A lone tryptophan, the largest of the side chains at a mostly helical site, is the landmark on this target, the RNA polymerase Sigma70_r4_2 protein of Tuwongella immobilis. The sequence shown may cover just one domain of it.

Target sequence: MEESEWARLLKPLTPHQRKILSLRYRIGLSEKEVAIMLGLSESTIGTTCAHCIRELRSLFSHTNTRLAAAS

The binder is a nanobody, with the three variable loops CDR1, CDR2 and CDR3, and it starts as: QVQLQESGGGLVQAGESLRLSCAASGGPVFLFVMGWFRQAPGKEREFVASIEWIDGSTYAMDFVKGRFTISRDNSKNTLYLQMNSLKPEDTAVYYCAADDGGRTSTRPEDYDYWGQGTQVTVSS

Predicted starting complex, target first:
């Protein structure tokens, strides 16, 4: 995925959250590796990633007006 | 606009292999659960396998276990279905599908986006 496209997708997140997601999923580091690198617990990395993914999914689904096949 | 395009279908003999591809564009594929369904003539659309894009977790039905492998290529936003040891009963139109909410589901109505399908025909 192009870096500009990645940055656009993560734009709703805080700089801290974007760093964690980028290390985990663009670079491909494990939760343990990211935790060591940032001085955080593995649990914090896992929780942050899960929260951010849920938020991004909600934001994308919410903006997709094509699902407005209301009746 | 999310678009899914299948390819790789065709006519093969029983026991042979095919690899289906599904190119995804127009959306944040990294957030999706993507999957394969198939529909034989006169039958309902049947779930085959799915993958959660972000972590690569897969789920497949027992009837294809050990024969079909779902995978993805992040750099190409492309979903694959490697089909080995094909049988005549695998003959169907194979559909690529995506759920933008990231839900793992075997129900067609839970998937938001669909491709046009690719025909797989397995002769004995």
């Amino acid at each position: 995925m192009e870096e500009s496209e990645w940055a656009r997708l993560l734009k709703p997140l805080t700089p801290h959250q974007r760093k964690i997601l980028s290390l985990r999923y663009r670079i491909g580091l494990s939760e343990k590796e990211v935790a060591i690198m940032l001085g955080l617990s593995e649990s914090t990395i896992g929780t942050t990633c899960a929260h951010c993914i849920r938020e991004l999914r909600s934001l994308f689904s919410h903006t997709n007006t094509r699902l407005a096949a209301a009746s | 606009q999310v678009q899914l395009q299948e390819s790789g279908g065709g006519l093969v003999q029983a026991g042979e292999s095919l690899r289906l591809s599904c190119a995804a564009s127009g959306g944040p594929v990294f957030l999706f659960v993507m999957g394969w369904f198939r529909q034989a003539p006169g039958k309902e659309r049947e779930f085959v396998a799915s993958i959660e894009w972000i972590d690569g977790s897969t789920y497949a039905m027992d009837f294809v276990k050990g024969r079909f492998t779902i995978s993805r290529d992040n750099s190409k936003n492309t979903l694959y279905l490697q089909m080995n040891s094909l049988k005549p009963e695998d003959t169907a139109v194979y559909y690529c599908a995506a759920d933008d909410g990231g839900r793992t589901s075997t129900r067609p109505e839970d998937y938001d986006y669909w491709g046009q399908g690719t025909q797989v025909t397995v002769s004995s």

Residues are numbered sequentially along each chain, without an antibody numbering scheme. Every structure and outcome here comes from computer prediction, and none from a laboratory measurement. Each mutant carries one change to the binder and is compared with the template, meaning the best design so far. The first template is the starting design, which the prediction cannot place on the target with confidence.

What does leucine in place of Gly102 do in CDR3?

Result: Predicted binding is reduced. The change puts a greasy side chain at a flexible point in the loop, but neither version has a reliable placement, so no contact explains the loss.

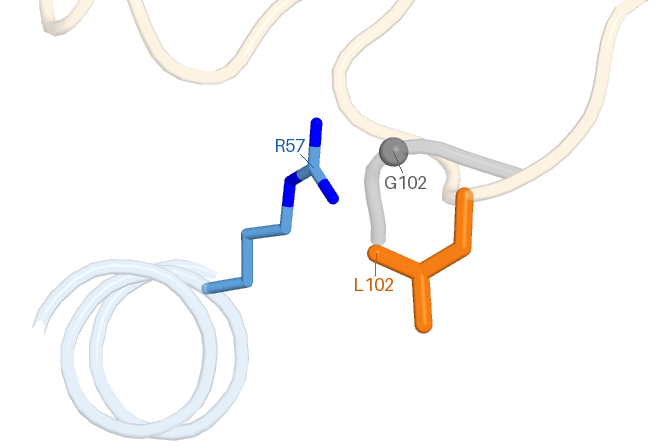
Leucine (orange) in place of Gly102 (gray), with the target's Arg57 (blue). Only one of the repeated predictions is pictured each time, with dashes for its possible hydrogen bonds; the text counts only contacts that most of the models share.

How does leucine in place of Phe30 fare in CDR1?

Result: Predicted binding is essentially unchanged. With the aromatic ring or the smaller aliphatic side chain, the binder finds no settled position, and Phe30 stays.

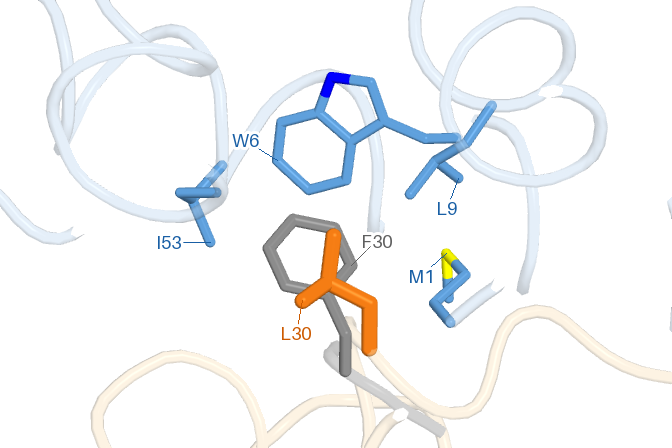
Leucine in place of Phe30, with target residues Met1, Trp6, Leu9 and Ile53.

What about a positive charge in CDR3, with arginine in place of Gly101?

Result: Computed binding stays about level. Where the glycine has no dependable contacts, the arginine grazes the target's Arg57 and Ser61, apparently too lightly to matter. The change is dropped.

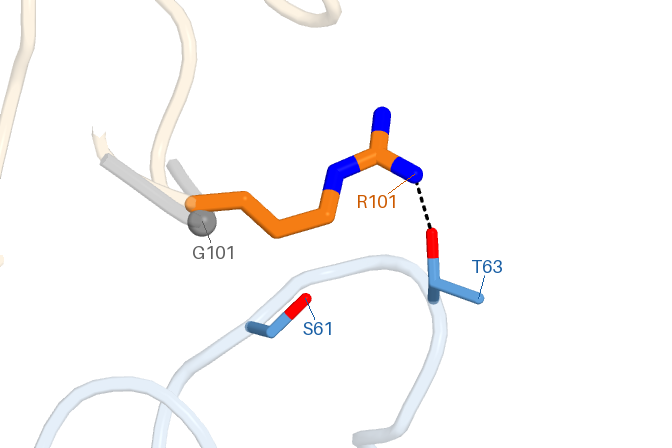
Arginine in place of Gly101, with the target's Ser61 and Thr63.

Does leucine in place of Pro28, in CDR1, make a difference?

Result: Predicted binding hardly moves. Removing proline's ring should free the backbone, yet the binder's position remains uncertain, and the template stands.

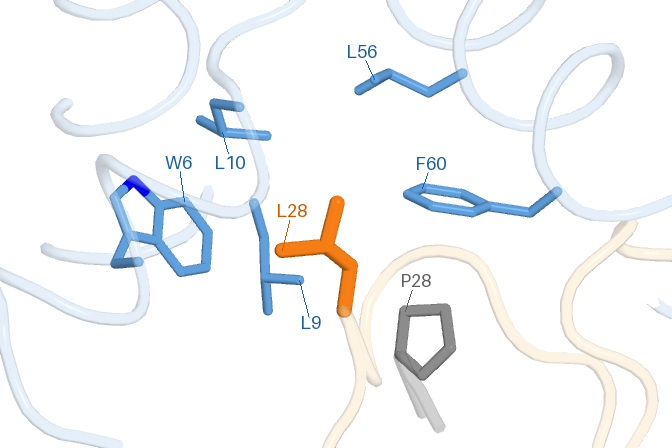
Leucine in place of Pro28, with target residues Trp6, Leu9, Leu10, Leu56 and Phe60.

What happens with tyrosine in place of Gly101?

Result: The mutant ties with the template in the prediction. Adding a ring and a hydroxyl to CDR3 yields no convincing placement, so the glycine stays.

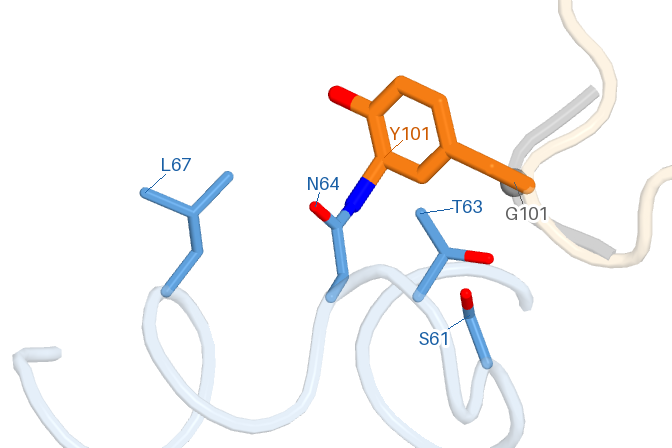
Tyrosine in place of Gly101, with target residues Ser61, Thr63, Asn64 and Leu67.

How does CDR1 respond to isoleucine in place of Leu31?

Result: Computed binding goes down. The side chain keeps its size but branches closer to the backbone. Neither design docks reliably, which leaves the cause open.

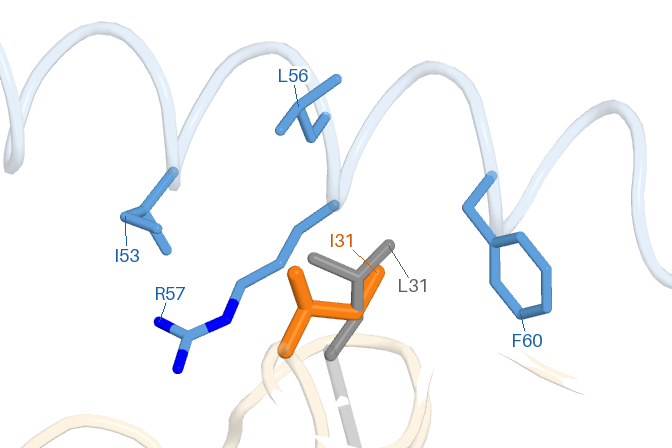
Isoleucine in place of Leu31, with target residues Ile53, Leu56, Arg57 and Phe60.

What comes of tryptophan in place of Pro28?

Result: Predicted binding is greatly improved, and this mutant becomes the template. The previously unplaced binder now takes a defined position, with Trp28 lying against the target's Met1, Glu5, Arg8, Leu9 and Phe60. Its broad double ring plausibly covers both the hydrophobic side chains and the carbon stems of the charged ones. Since leucine does nothing here, the gain probably needs that large, flat surface, beyond the mere removal of proline.

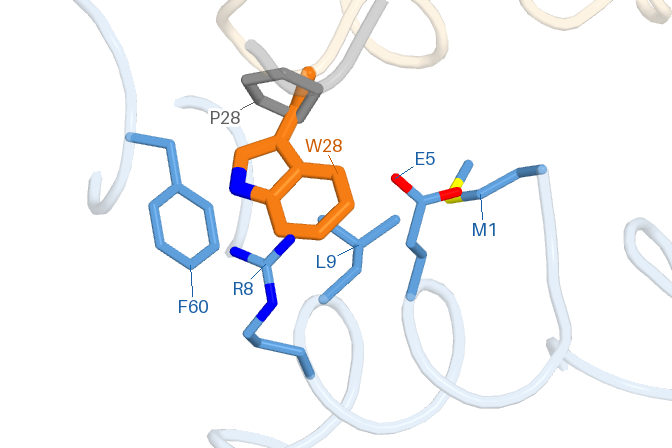
Tryptophan in place of Pro28, with target residues Met1, Glu5, Arg8, Leu9 and Phe60.

With Trp28 present, what is the effect of phenylalanine in place of Leu31?

Result: Predicted binding is much weaker. Leu31 nestles against the target's Leu56, Arg57 and Phe60, and its backbone hydrogen-bonds to that arginine. With phenylalanine the binder loses its defined position, suggesting that the rigid ring does not fit the space.

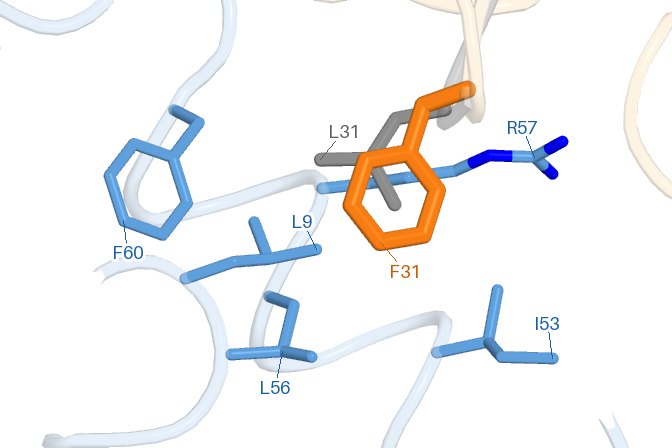
Phenylalanine in place of Leu31, with target residues Leu9, Ile53, Leu56, Arg57 and Phe60.

In CDR2, what does valine in place of Ile54 do?

Result: The mutant comes out ahead in the prediction, so Val54 joins Trp28 in the template. Both side chains rest on the target's Tyr25 and Ile53, and the contacts alone do not explain the gain. Valine, one carbon smaller, may sit more comfortably on the same hydrophobic patch.

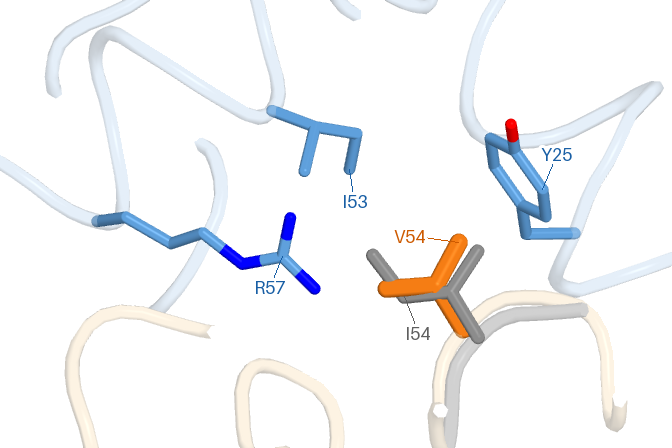
Valine in place of Ile54, with the target's Tyr25, Ile53 and Arg57.

How does leucine in place of Phe30 fare on this template?

Result: The change is predicted to diminish binding. Phe30 reaches the target's Met1, Trp6, Leu9, Tyr25 and Ile53, whereas leucine keeps only Trp6 and Tyr25. The binder's Leu31 picks up contact with the target's Ile53, evidently without making up the difference. The same change is neutral in the starting design, probably because that design has no settled interface to damage.

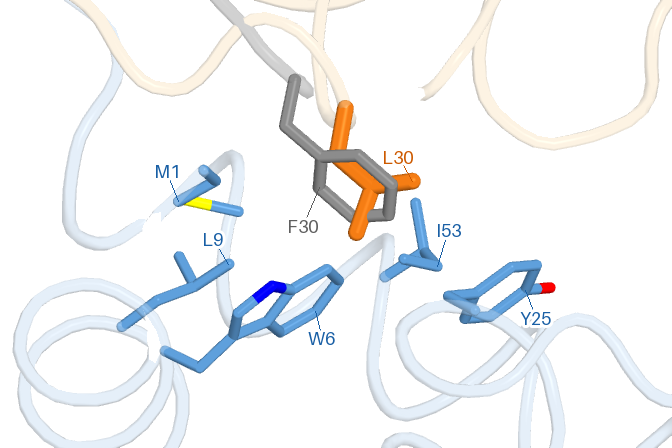
Leucine in place of Phe30, with target residues Met1, Trp6, Leu9, Tyr25 and Ile53.

What about a small polar side chain, threonine in place of Gly101?

Result: Computed binding is much the same. Glycine only brushes the target's Arg57, while threonine leans on the target's Thr63. A new contact need not bring a net gain, and this one is not carried forward.

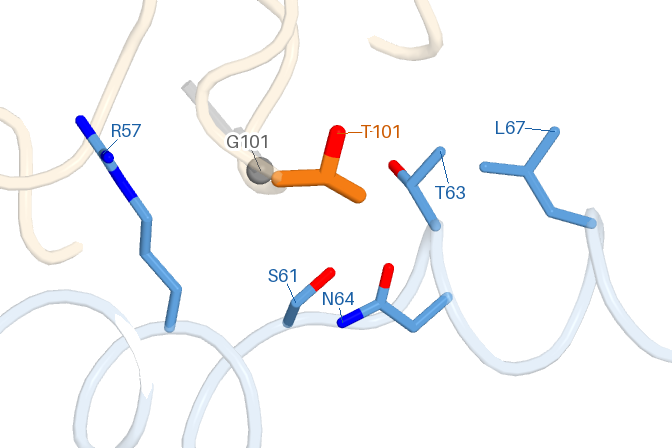
Threonine in place of Gly101, with target residues Arg57, Ser61, Thr63, Asn64 and Leu67.

Farther along CDR3, what follows from asparagine in place of Tyr113?

Result: Computed binding falls sharply. The tyrosine lies against the target's His62, and with asparagine the binder can no longer be placed reliably. A short amide probably cannot supply the ring's reach or surface.

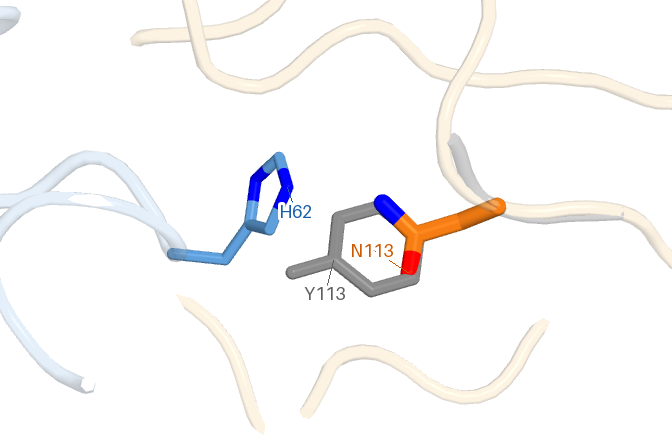
Asparagine in place of Tyr113, laid onto the template's pose, with the target's His62.

Now that Val54 is in the template, what does phenylalanine in place of Leu31 do?

Result: It again comes out far behind in the prediction. Leucine's fit against the target's Leu56, Arg57 and Phe60, backbone hydrogen bond included, gives way to an uncertain placement. Trimming CDR2 apparently makes no room for a ring here.

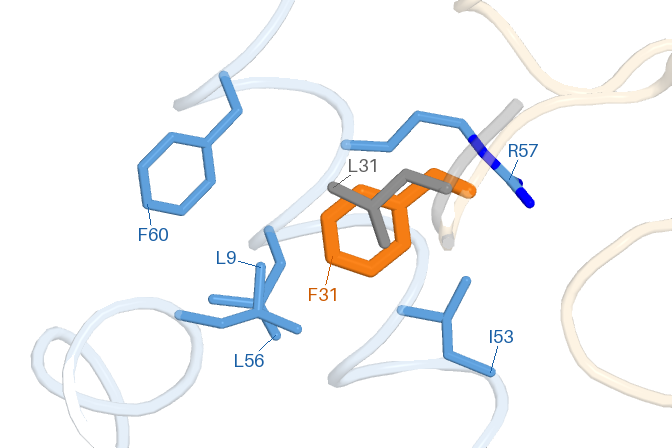
Phenylalanine in place of Leu31, with the target's Leu9, Ile53, Leu56, Arg57 and Phe60.

How does leucine in place of Gly101 compare?

Result: Predicted binding is stronger, and the template now carries Trp28, Val54 and Leu101. Glycine's faint touch on the target's Arg57 is replaced by leucine's packing against the target's Ser61. In this model the binder's Tyr113 also hydrogen-bonds to the target's His62. Leucine's particular shape may suit this edge of the site, since threonine brings no gain. Neither do arginine and tyrosine, though their template has no settled position.

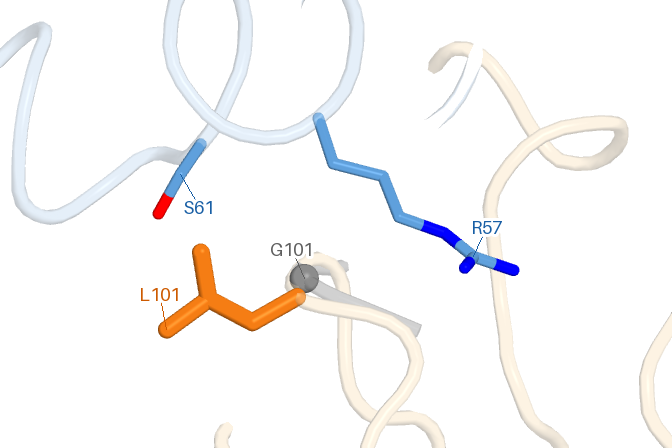
Leucine in place of Gly101, with the target's Arg57 and Ser61.

What happens with a different ring, histidine in place of Tyr113?

Result: Predicted binding is greatly reduced. Tyrosine both presses against the target's His62 and hydrogen-bonds to it, while the mutant has no trustworthy placement. Histidine is aromatic and can form hydrogen bonds but, like asparagine, may be too short or too polar.

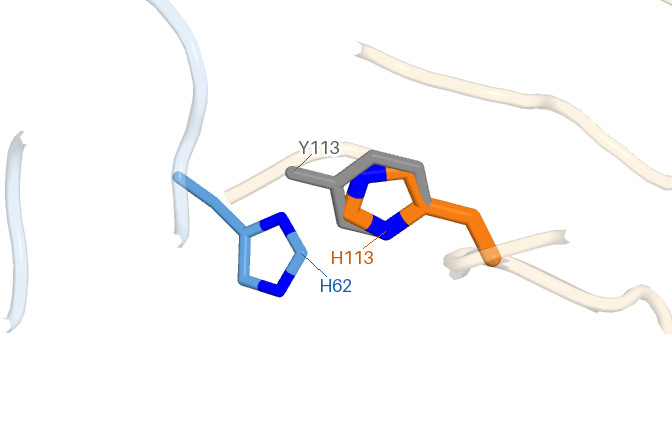
Histidine in place of Tyr113, laid onto the template's pose, with the target's His62.

Back in CDR1, does threonine in place of Val33 matter?

Result: Predicted binding is about the same. These side chains are similar in shape and neither keeps steady contact with the target, which likely explains why a hydroxyl can replace a methyl group. Val33 stays.

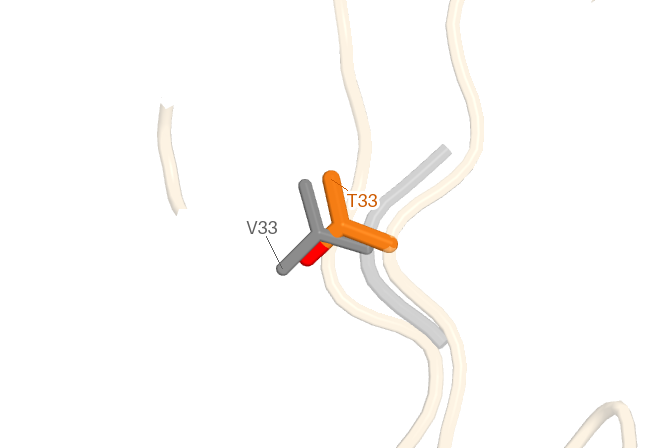
Threonine in place of Val33, with no target residue near enough to draw.

What does serine in place of Gly102 do?

Result: Computed binding goes down steeply. Glycine merely skims the target's Arg57, yet with serine the binder's position becomes uncertain. So slight a contact cannot explain the loss. Because leucine also does harm here, the loop may need a bend or a tight clearance that glycine allows.

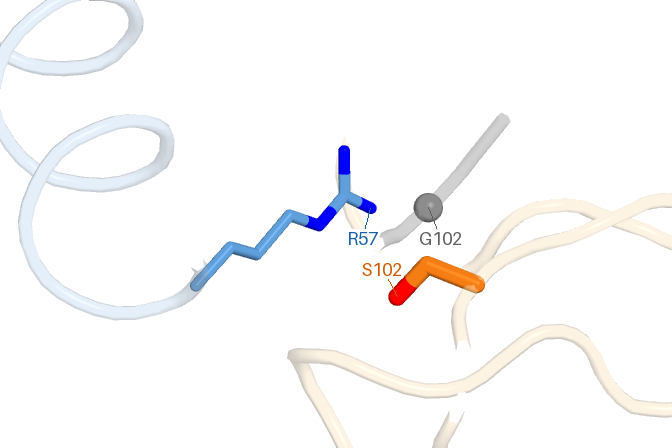
Serine in place of Gly102, with the target's Arg57.

How does a larger ring fare, with tryptophan in place of Phe30?

Result: The mutant falls far behind in the prediction. Phenylalanine sits among the target's Met1, Trp6, Leu9, Tyr25 and Ile53, whereas tryptophan leaves the binder without a dependable position. Together with the leucine result, this suggests a pocket that leucine underfills and tryptophan overfills.

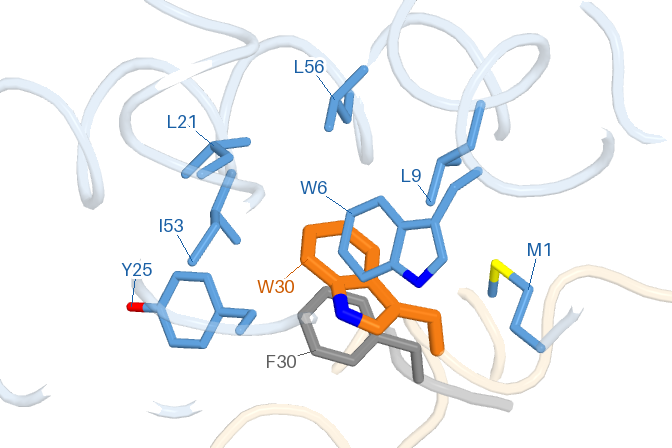
Tryptophan in place of Phe30, with target residues including Met1, Trp6, Leu9, Tyr25 and Ile53.

What is the effect of valine in place of Leu31?

Result: Predicted binding is far weaker. In this template Leu31 touches the target's Leu9, Ile53, Leu56, Arg57 and Phe60 and keeps its backbone hydrogen bond to Arg57. With valine, no reliable arrangement emerges. Valine and isoleucine both branch next to the backbone and phenylalanine is bulkier, so leucine's shape seems to count for more than hydrophobicity alone.

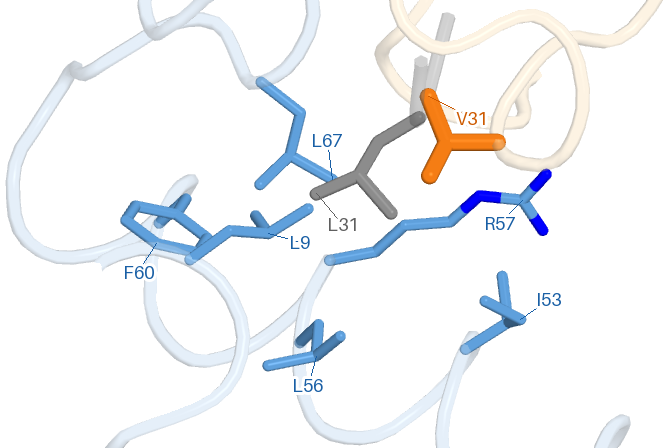
Valine in place of Leu31, with target residues including Leu9, Ile53, Leu56, Arg57 and Phe60.

The best design overall has tryptophan in place of Pro28, valine in place of Ile54 and leucine in place of Gly101. Its predicted binding is far stronger than that of the starting design, and its interface is modelled with moderate confidence.

Final sequence: QVQLQESGGGLVQAGESLRLSCAASGGWVFLFVMGWFRQAPGKEREFVASIEWVDGSTYAMDFVKGRFTISRDNSKNTLYLQMNSLKPEDTAVYYCAADDLGRTSTRPEDYDYWGQGTQVTVSS

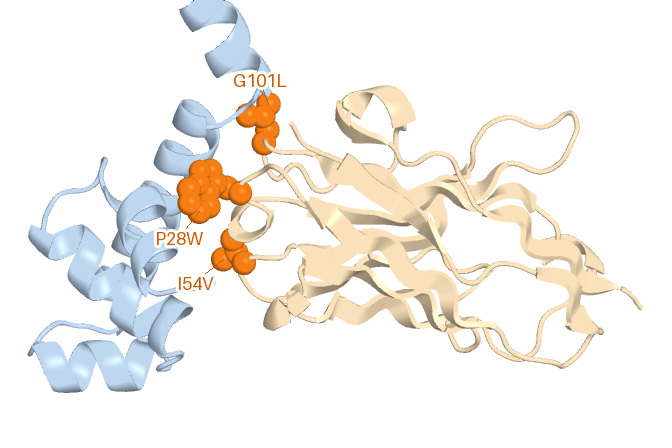
The whole final complex, with the target pale blue, the binder pale orange and the side chains that differ from the start as orange spheres.

Against this target, the predictions favor a closely fitted hydrophobic CDR1. That means a broad tryptophan at binder position 28 over the target's Met1, Glu5, Arg8, Leu9 and Phe60, a phenylalanine at 30 beside the target's Trp6 and Tyr25, and a leucine at 31 against the target's Leu56, Arg57 and Phe60. They also favor a compact valine at 54 on the target's Tyr25 and Ile53, a leucine at 101 on its Ser61, and a tyrosine at 113 on its His62.

Polar residues complete the modelled interface, although no mutant tests them. The binder's Glu52 forms a salt bridge with the target's Arg57, binder Asp100 hydrogen-bonds to the target's Ser61 and His62, and binder Asp112 rests against that same histidine.

The predictions disfavor shrinking or enlarging the binder's Phe30, reshaping Leu31, shortening Tyr113 or giving Gly102 a side chain. At these positions, even a chemically similar replacement can cost much of the predicted binding.